Substitutions in a minibinder against a bacterial nuclease toxin domain

How can a small helical protein grip a surface where charged and amide side chains crowd around a few nonpolar ones? Covering a polar group costs it its water, so a binder must offer compensating partners while also matching the shape of the site. The target here is a bacterial HNH/Endo VII superfamily nuclease toxins domain-containing protein, and the binder has 78 residues.

Target sequence: MGLARCICDSEVKNSAPKNMTPEGAGRRGAFNEAKRQSGIPTSQQPSRVIHNVDKRGNRQPGKIYEFEVAAPGGGIKKVRVRDDSGGHDFGTGNPQNRGAHFNDESGFHYDY

Starting binder sequence: MSDEEVVEELQARYSAFRISAEIYGLTDDPRLRRMIRRFERALERLKRDPSNERLQRYLFRFAREVNAYLSAKAAALQ

Structure prediction before any mutation:
């Protein structure tokens, strides 16, 4: 299961991960919030799109957007945001089911 | 970087232009459309002649121009 976990305000273990997207922000707002939380300037665009793959290298749904961000102390670091545009469905009623969203490298979720 | 790897990298950058335009609602921006189409056609030329170093350098330079334009438009939307 490739679902990244979100920090929840609730201690209920069976609840869905918290949505970090500001209310009403849409896909653009979700993307910008993922950038803010990842230390990426919100005007900066991805340098490349990478296909999502599993541990064996097989293509999976979704895309990964890679940014080249100035590192503290100089140089460039690569930061990734995953776009799970199809969401995931683990069966009817599963609290981990989720629609389209972005994930950052810390595992936070940004619904859109 | 091999000629094949250059082509793959430029393809990945092209995909990034398309995604950024979609997310920021810029698919109808006429200048961006022209830039992306021009990049696409030059990339198709490179695929037919992957060892063309002048074309490789042109595409990397042009990719930076497309990124600069996108970044300016995204900043204006902040």
């Amino acid at each position: 299961m490739g679902l990244a976990r979100c920090i929840c305000d609730s201690e209920v273990k069976n609840s869905a991960p918290k949505n970090m997207t500001p209310e009403g922000a849409g896909r653009r707002g979700a993307f910008n919030e993922a950038k803010r939380q990842s230390g990426i300037p919100t005007s900066q665009q991805p340098s490349r799109v990478i296909h999502n793959v599993d541990k064996r290298g097989n293509r999976q749904p979704g895309k990964i957007y890679e940014f080249e961000v100035a590192a503290p102390g100089g140089g460039i670091k690569k930061v990734r945001v995953r776009d799970d545009s199809g969401g995931h469905d683990f069966g009817t009623g599963n609290p981990q089911n989720r629609g389209a969203h972005f994930n950052d490298e810390s595992g936070f979720h940004y619904d859109y | 970087m091999s000629d094949e790897e250059v082509v793959e990298e430029l393809q990945a950058r092209y995909s990034a232009f398309r995604i950024s335009a979609e997310i920021y609602g810029l698919t109808d921006d006429p200048r961006l459309r022209r830039m992306i189409r021009r990049f696409e056609r030059a990339l198709e030329r490179l695929k037919r002649d992957p060892s063309n170093e002048r074309l490789q350098r042109y595409l990397f330079r042009f990719a930076r121009e497309v990124n600069a334009y996108l970044s300016a438009k995204a900043a204006a939307l902040q």

All structures and effects on binding below are computed predictions, not measurements.

The starting binder meets the target mainly through helix 1, with further contacts from helix 3 and its last residue. Each mutant is made from, and compared with, the best design so far, called the reference.

What is the impact of A12P/A16E on binding strength? Predicted strength falls sharply. In the reference, binder Ala12 in helix 1 grazes target Arg48 and Val49, and binder Ala16 rests on target Pro46. The mutant cannot be placed reliably on the target. Proline may distort the helix and glutamate may crowd a close contact, but their effects cannot be separated.

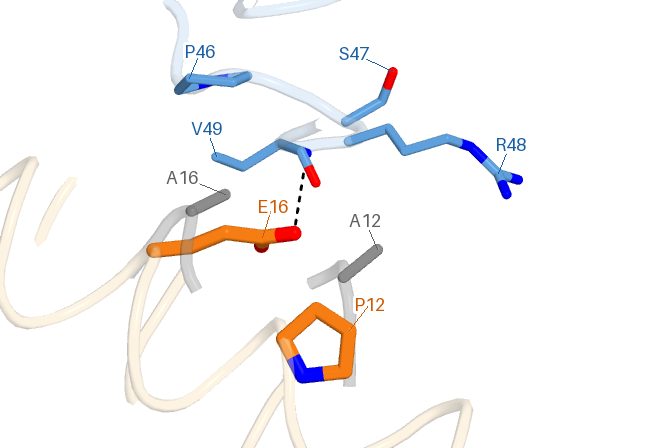
A12P/A16E near target Pro46, Arg48 and Val49, with old side chains in gray, new ones in orange and target residues in blue. Each close-up shows one of several predicted models, with close polar atoms joined by dashes; the text counts only contacts that most of the models share.

Is A12G affinity-enhancing, affinity-reducing or affinity-neutral? It is predicted to be about neutral. Alanine brushes target Arg48 and Val49, while glycine brushes only Val49, so the methyl group seems to contribute little. The starting design remains the reference.

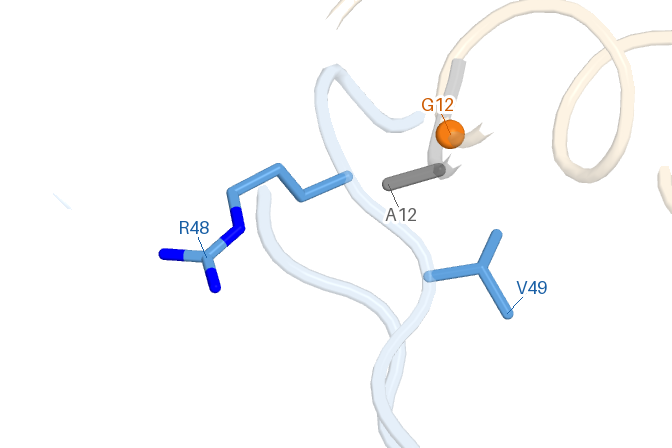
A12G beside target Arg48 and Val49.

Does A74V help or harm binding? It is predicted to help greatly. Binder Ala74 in helix 3 hardly reaches target Ser43 and Gln45, whereas valine settles against Ser43, probably filling space left empty by alanine. Binder Asn67 also gains contact with target Gln45, and binder Gln78 switches its hydrogen bond from target Thr42 to Asn32. This mutant becomes the reference.

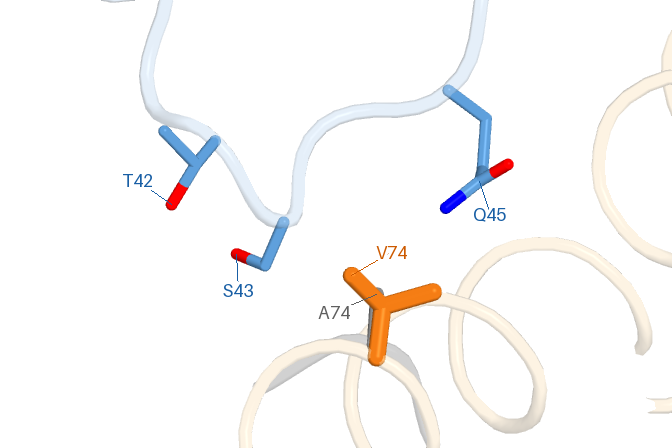
A74V beside target Thr42, Ser43 and Gln45.

Should we expect F17H to leave binding intact or change it? Binding is expected to stay about intact. Neither ring at this helix 1 position keeps a steady contact with the target, which probably explains the tolerance, although binder Ser71 loses its packing against target Ser43. The substitution is not kept.

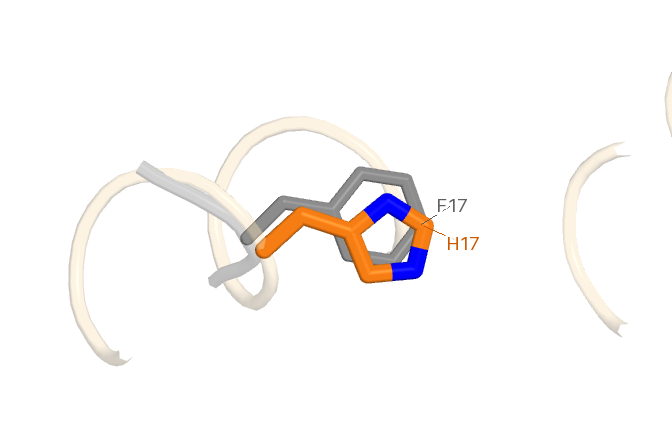
F17H, with no target residue close enough to be drawn.

What does I23A do to binding strength? Computed strength drops steeply. Binder Ile23 in helix 1 lies against target Arg27, Phe31 and Tyr65, and with alanine no dependable bound arrangement emerges. A methyl group is probably too small to cover these aromatic rings and the hydrocarbon part of the arginine, and it offers nothing in exchange. Isoleucine stays.

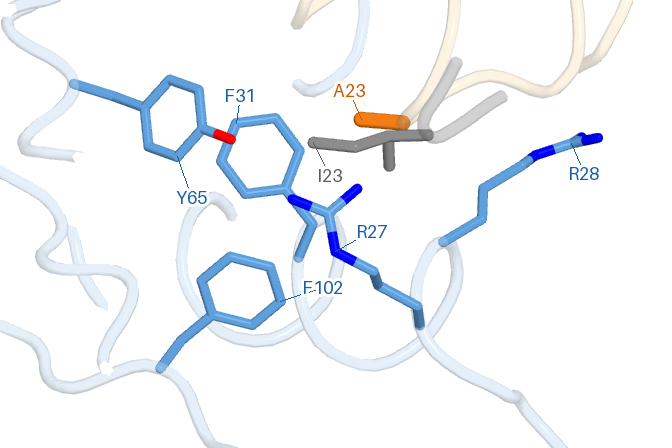
I23A among target Arg27, Arg28, Phe31, Tyr65 and Phe102.

How should A12G/S71N be categorised for affinity? It is modelled as affinity-enhancing. In helix 3, binder Ser71 touches target Ser43 and hydrogen-bonds to its backbone; asparagine instead lies against target Gln44 and bonds to the backbone of Gln45. Binder position 12 trades packing against target Arg48 for a backbone-to-backbone hydrogen bond with target Val49. Salt bridges form from binder Glu9 to target Arg48 and from binder Arg13 to target Glu68, while binder Ile19, Ile23 and Tyr24 give up some contacts.

Glycine may let the helix approach the target strand more closely. It was neutral alone in the starting design, however, so the gain could come from asparagine or from the pair. Both substitutions join A74V in the reference.

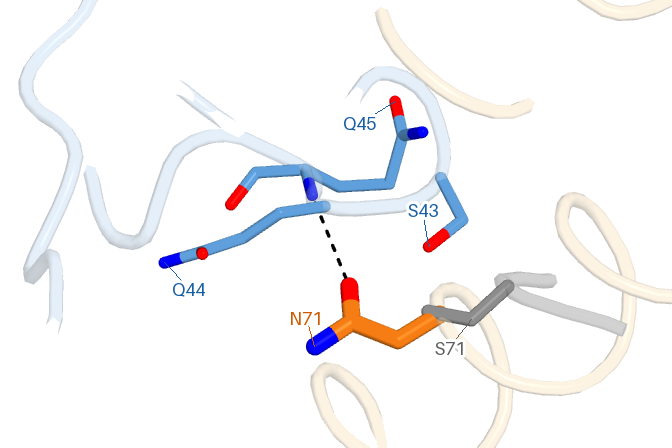
S71N beside target Ser43, Gln44 and Gln45.

Plainly put, does Y24D help or harm? It does severe harm to predicted binding. Binder Tyr24 in helix 1 nestles among target Arg28, Phe31, Asn32 and Gln45, and hydrogen-bonds to target Asn32 and Lys35. The aspartate mutant has no reliable placement. A negative charge might suit this basic neighbourhood, but aspartate is probably too short to replace what tyrosine supplies. The reference stands.

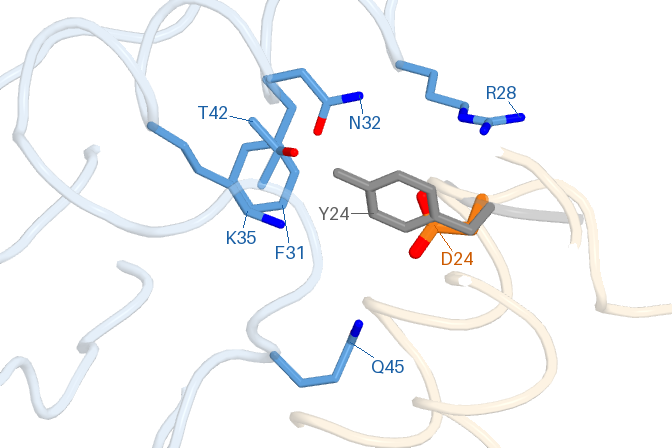
Y24D among target Arg28, Phe31, Asn32, Lys35 and Gln45.

Will I19S/N71S leave binding as it is? The prediction is a change for the worse. In helix 1, binder Ser19 retains isoleucine's contact with target Tyr65 and adds a hydrogen bond to target Lys63. Binder Ser71 returns to the backbone of target Ser43, abandoning Gln44 and Gln45. The links from binder Glu9 to target Arg48 and from binder Gly12 to target Val49 also disappear. This suggests that asparagine supports the arrangement along helix 1, though I19S may share the blame. Neither is kept.

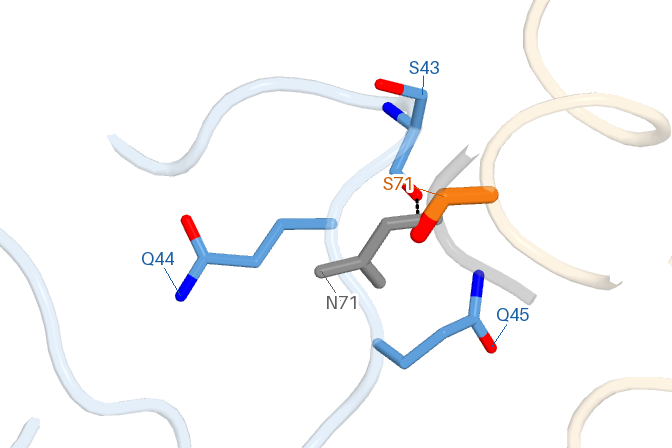
N71S beside target Ser43, Gln44 and Gln45.

How does E9M/N71L affect binding strength? Predicted strength decreases greatly. Methionine in helix 1 cannot reproduce the salt bridge from binder Glu9 to target Arg48 and finds no lasting partner. Leucine lacks the amide of binder Asn71, loses the bond to the target backbone and only skims target Ser43 and Gln45. Binder Gly12 and Arg13 lose their polar links too. Either substitution could be responsible, and both are discarded.

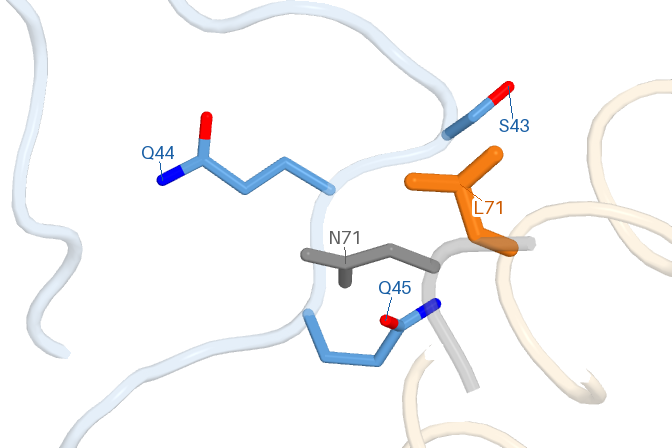
N71L beside target Ser43, Gln44 and Gln45.

Does A16H/S20F enhance affinity, reduce it or neither? It strongly reduces computed affinity. In helix 1, binder Ala16 touches target Pro46 and Arg48, and binder Ser20 hydrogen-bonds to target Gln45. Histidine now bonds to Gln45 and touches target Pro46 and Val49, while phenylalanine meets target Phe31, Gln45, Pro46 and Tyr65. Yet binder Glu9, Gly12 and Arg13 lose contacts with target Arg48, Val49 and Glu68, respectively. The larger rings may shift the helix, gaining local contact at the expense of overall fit. The reference is unchanged.

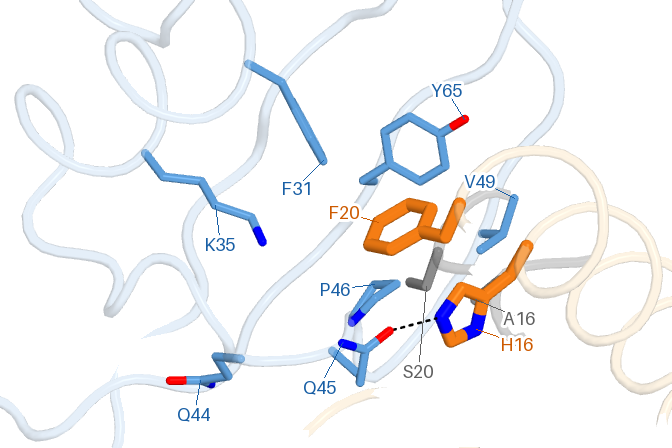
A16H/S20F among target Phe31, Gln45, Pro46, Val49 and Tyr65.

Is I23E a help or a hindrance? Neither, really, as predicted binding is about the same. Isoleucine contacts target Arg27, Arg28 and Phe31, whereas glutamate concentrates on Arg28, with packing, a salt bridge and a backbone hydrogen bond. This pairing may offset the losses, which include the salt bridge from binder Glu22 to target Arg27 and the contact of binder Ile19 with target Tyr65. The reference keeps isoleucine.

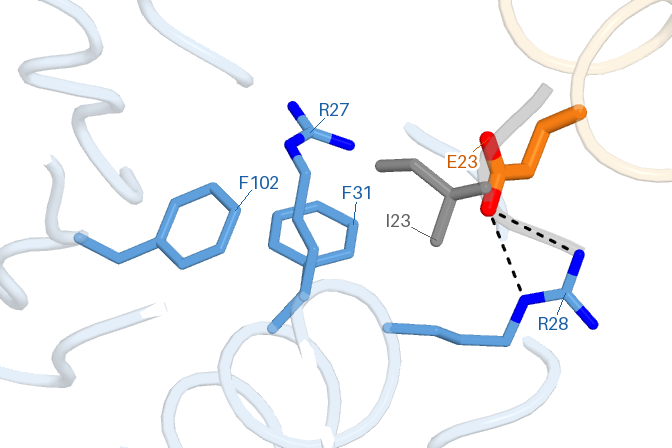
I23E among target Arg27, Arg28, Phe31 and Phe102.

Should R13Y/S15A preserve binding or alter it? Binding is expected to become much worse. Binder Arg13 in helix 1 leans on target Arg48 and pairs with target Glu68, but tyrosine touches only target Ser47. Binder position 15 contacts target Val49 as either serine or alanine. Binder Glu9 and Gly12 also lose their links to the target. The missing positive charge is the likelier cause, although this pair does not isolate it. Neither substitution is retained.

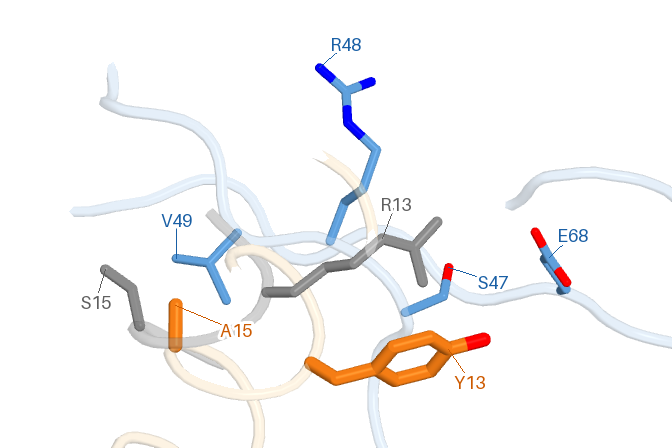
R13Y/S15A near target Ser47, Arg48, Val49 and Glu68.

What impact does Y24E have on binding strength? Modelled strength is essentially unaffected. Glutamate gives up tyrosine's contacts with target Phe31 and Asn32, but forms salt bridges with target Arg28 and Lys35 and a hydrogen bond to target Gln45. It is a methylene longer than aspartate, so reach plausibly explains why the two acids fare so differently. Tyrosine remains in the reference.

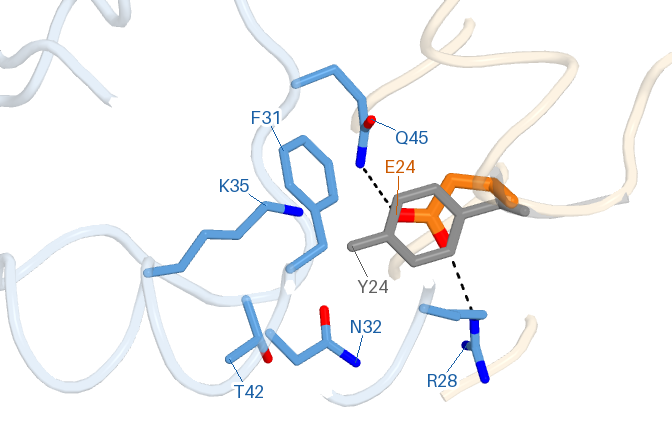
Y24E among target Arg28, Phe31, Asn32, Lys35 and Gln45.

Is I23L/Q78H enhancing, reducing or neutral for affinity? It is predicted to be strongly affinity-reducing. Leucine only grazes target Arg28, where isoleucine fits against Arg27, Arg28 and Phe31. At the binder's tail, Gln78 hydrogen-bonds to target Asn32 and the backbone of target Thr42, while histidine holds no steady contact. Altered branching, the released tail or both may account for the loss, and the mutant is set aside.

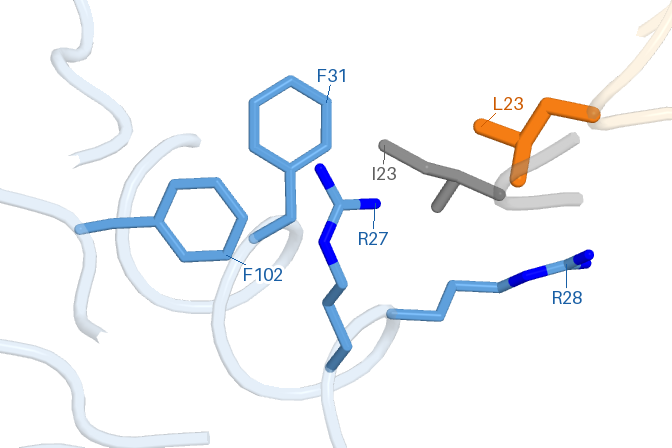
I23L among target Arg27, Arg28, Phe31 and Phe102.

Does R13D help binding or harm it? It harms computed binding badly. Aspartate loses arginine's contacts with target Arg48 and Glu68, and the neighbouring links from binder Glu9 and Gly12 go as well. A short acid cannot pair with the target's glutamate and may repel it. Together with the tyrosine mutant, this suggests that a long, positive side chain secures this stretch of helix 1. Arginine stays.

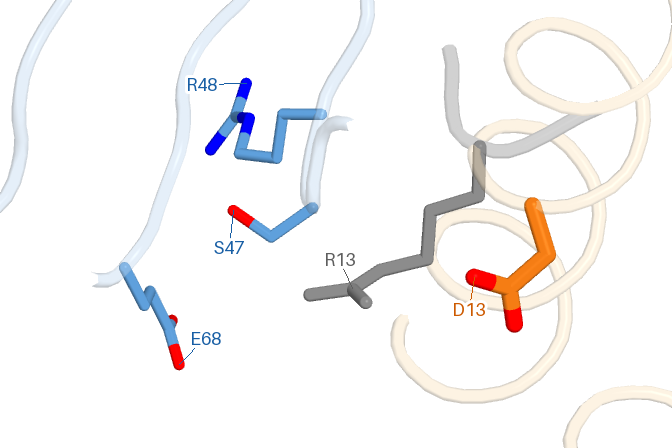
R13D near target Ser47, Arg48 and Glu68.

Should we expect binding to change with Y24I? Yes, it is predicted to change greatly for the worse. Tyrosine's packing and hydrogen bonds give way to a glancing contact with target Gln45, and binder Gln78 loses its bonds to target Asn32 and Thr42. Isoleucine seems to lack the reach and polar tip that tyrosine and glutamate share. It is not kept.

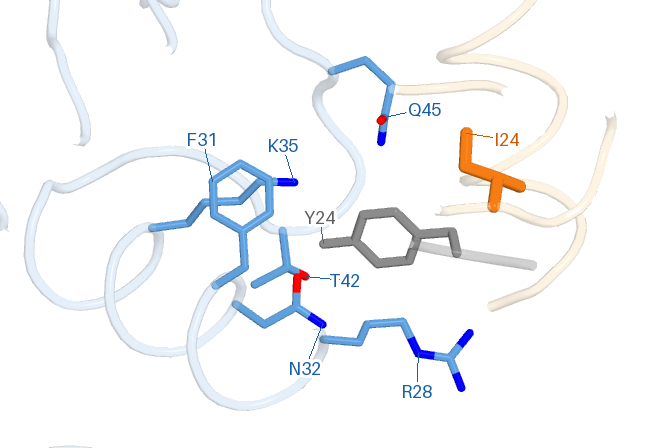
Y24I among target Arg28, Phe31, Asn32, Lys35, Thr42 and Gln45.

What is the effect of E8K/Y24I on binding strength? Predicted strength falls far below that of the reference. Binder Glu8 in helix 1 has no steady target partner to lose, while binder Tyr24 has its network around target Asn32 and Lys35. The mutant yields no trustworthy bound structure. Y24I is damaging enough alone to explain a large loss, so the contribution of lysine is unknown. Neither is carried forward.

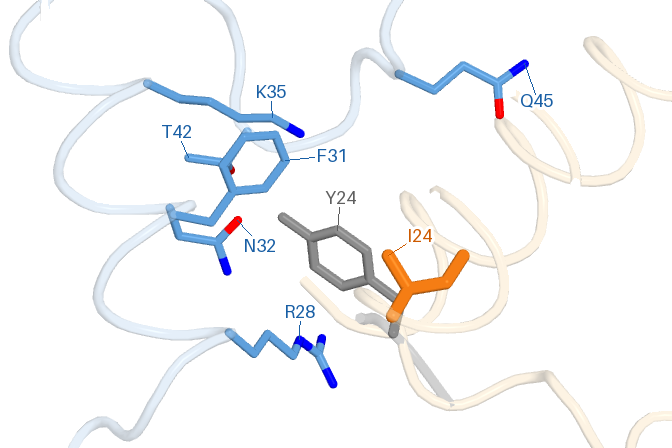
Y24I near target Arg28, Phe31, Asn32 and Lys35.

The best design overall carries A12G/S71N/A74V. It is predicted to bind far better than the starting design, and its interface is modelled with confidence.

Final binder sequence: MSDEEVVEELQGRYSAFRISAEIYGLTDDPRLRRMIRRFERALERLKRDPSNERLQRYLFRFAREVNAYLNAKVAALQ

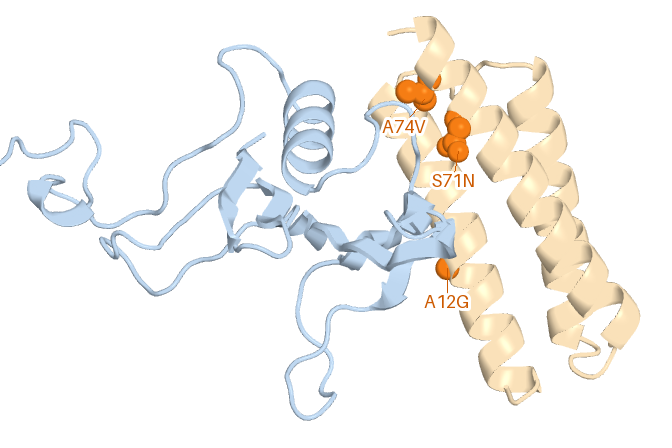
The whole final complex, with the target in pale blue, the binder in pale orange and the side chains that differ from the start as orange spheres.

The predictions favor a binder whose helix 1 combines matched charges with a close fit. Binder Glu9 and Arg13 pair with target Arg48 and Glu68, and small residues at binder positions 12, 16 and 20 sit against the target stretch from Gln45 to Val49. Binder position 23 suits isoleucine against target Arg27, Arg28 and Phe31, or glutamate paired with Arg28. Binder position 24 appears to need length and a polar tip, as in tyrosine or glutamate, to reach target Lys35. Along the target loop from Thr42 to Gln45, the favored binder offers Asn71 for backbone hydrogen bonding, Val74 for packing and Gln78 as a polar tail, with valine the only gain shown in isolation.

The predictions argue against binder alanine at 23, aspartate or isoleucine at 24, and aspartate at 13. Less certainly, because the substitutions come in pairs, they also disfavor proline at 12, tyrosine at 13, bulky residues at 16 and 20, leucine at 23, histidine at 78, and nonpolar replacements for the binder's polar contacts at 9 and 71.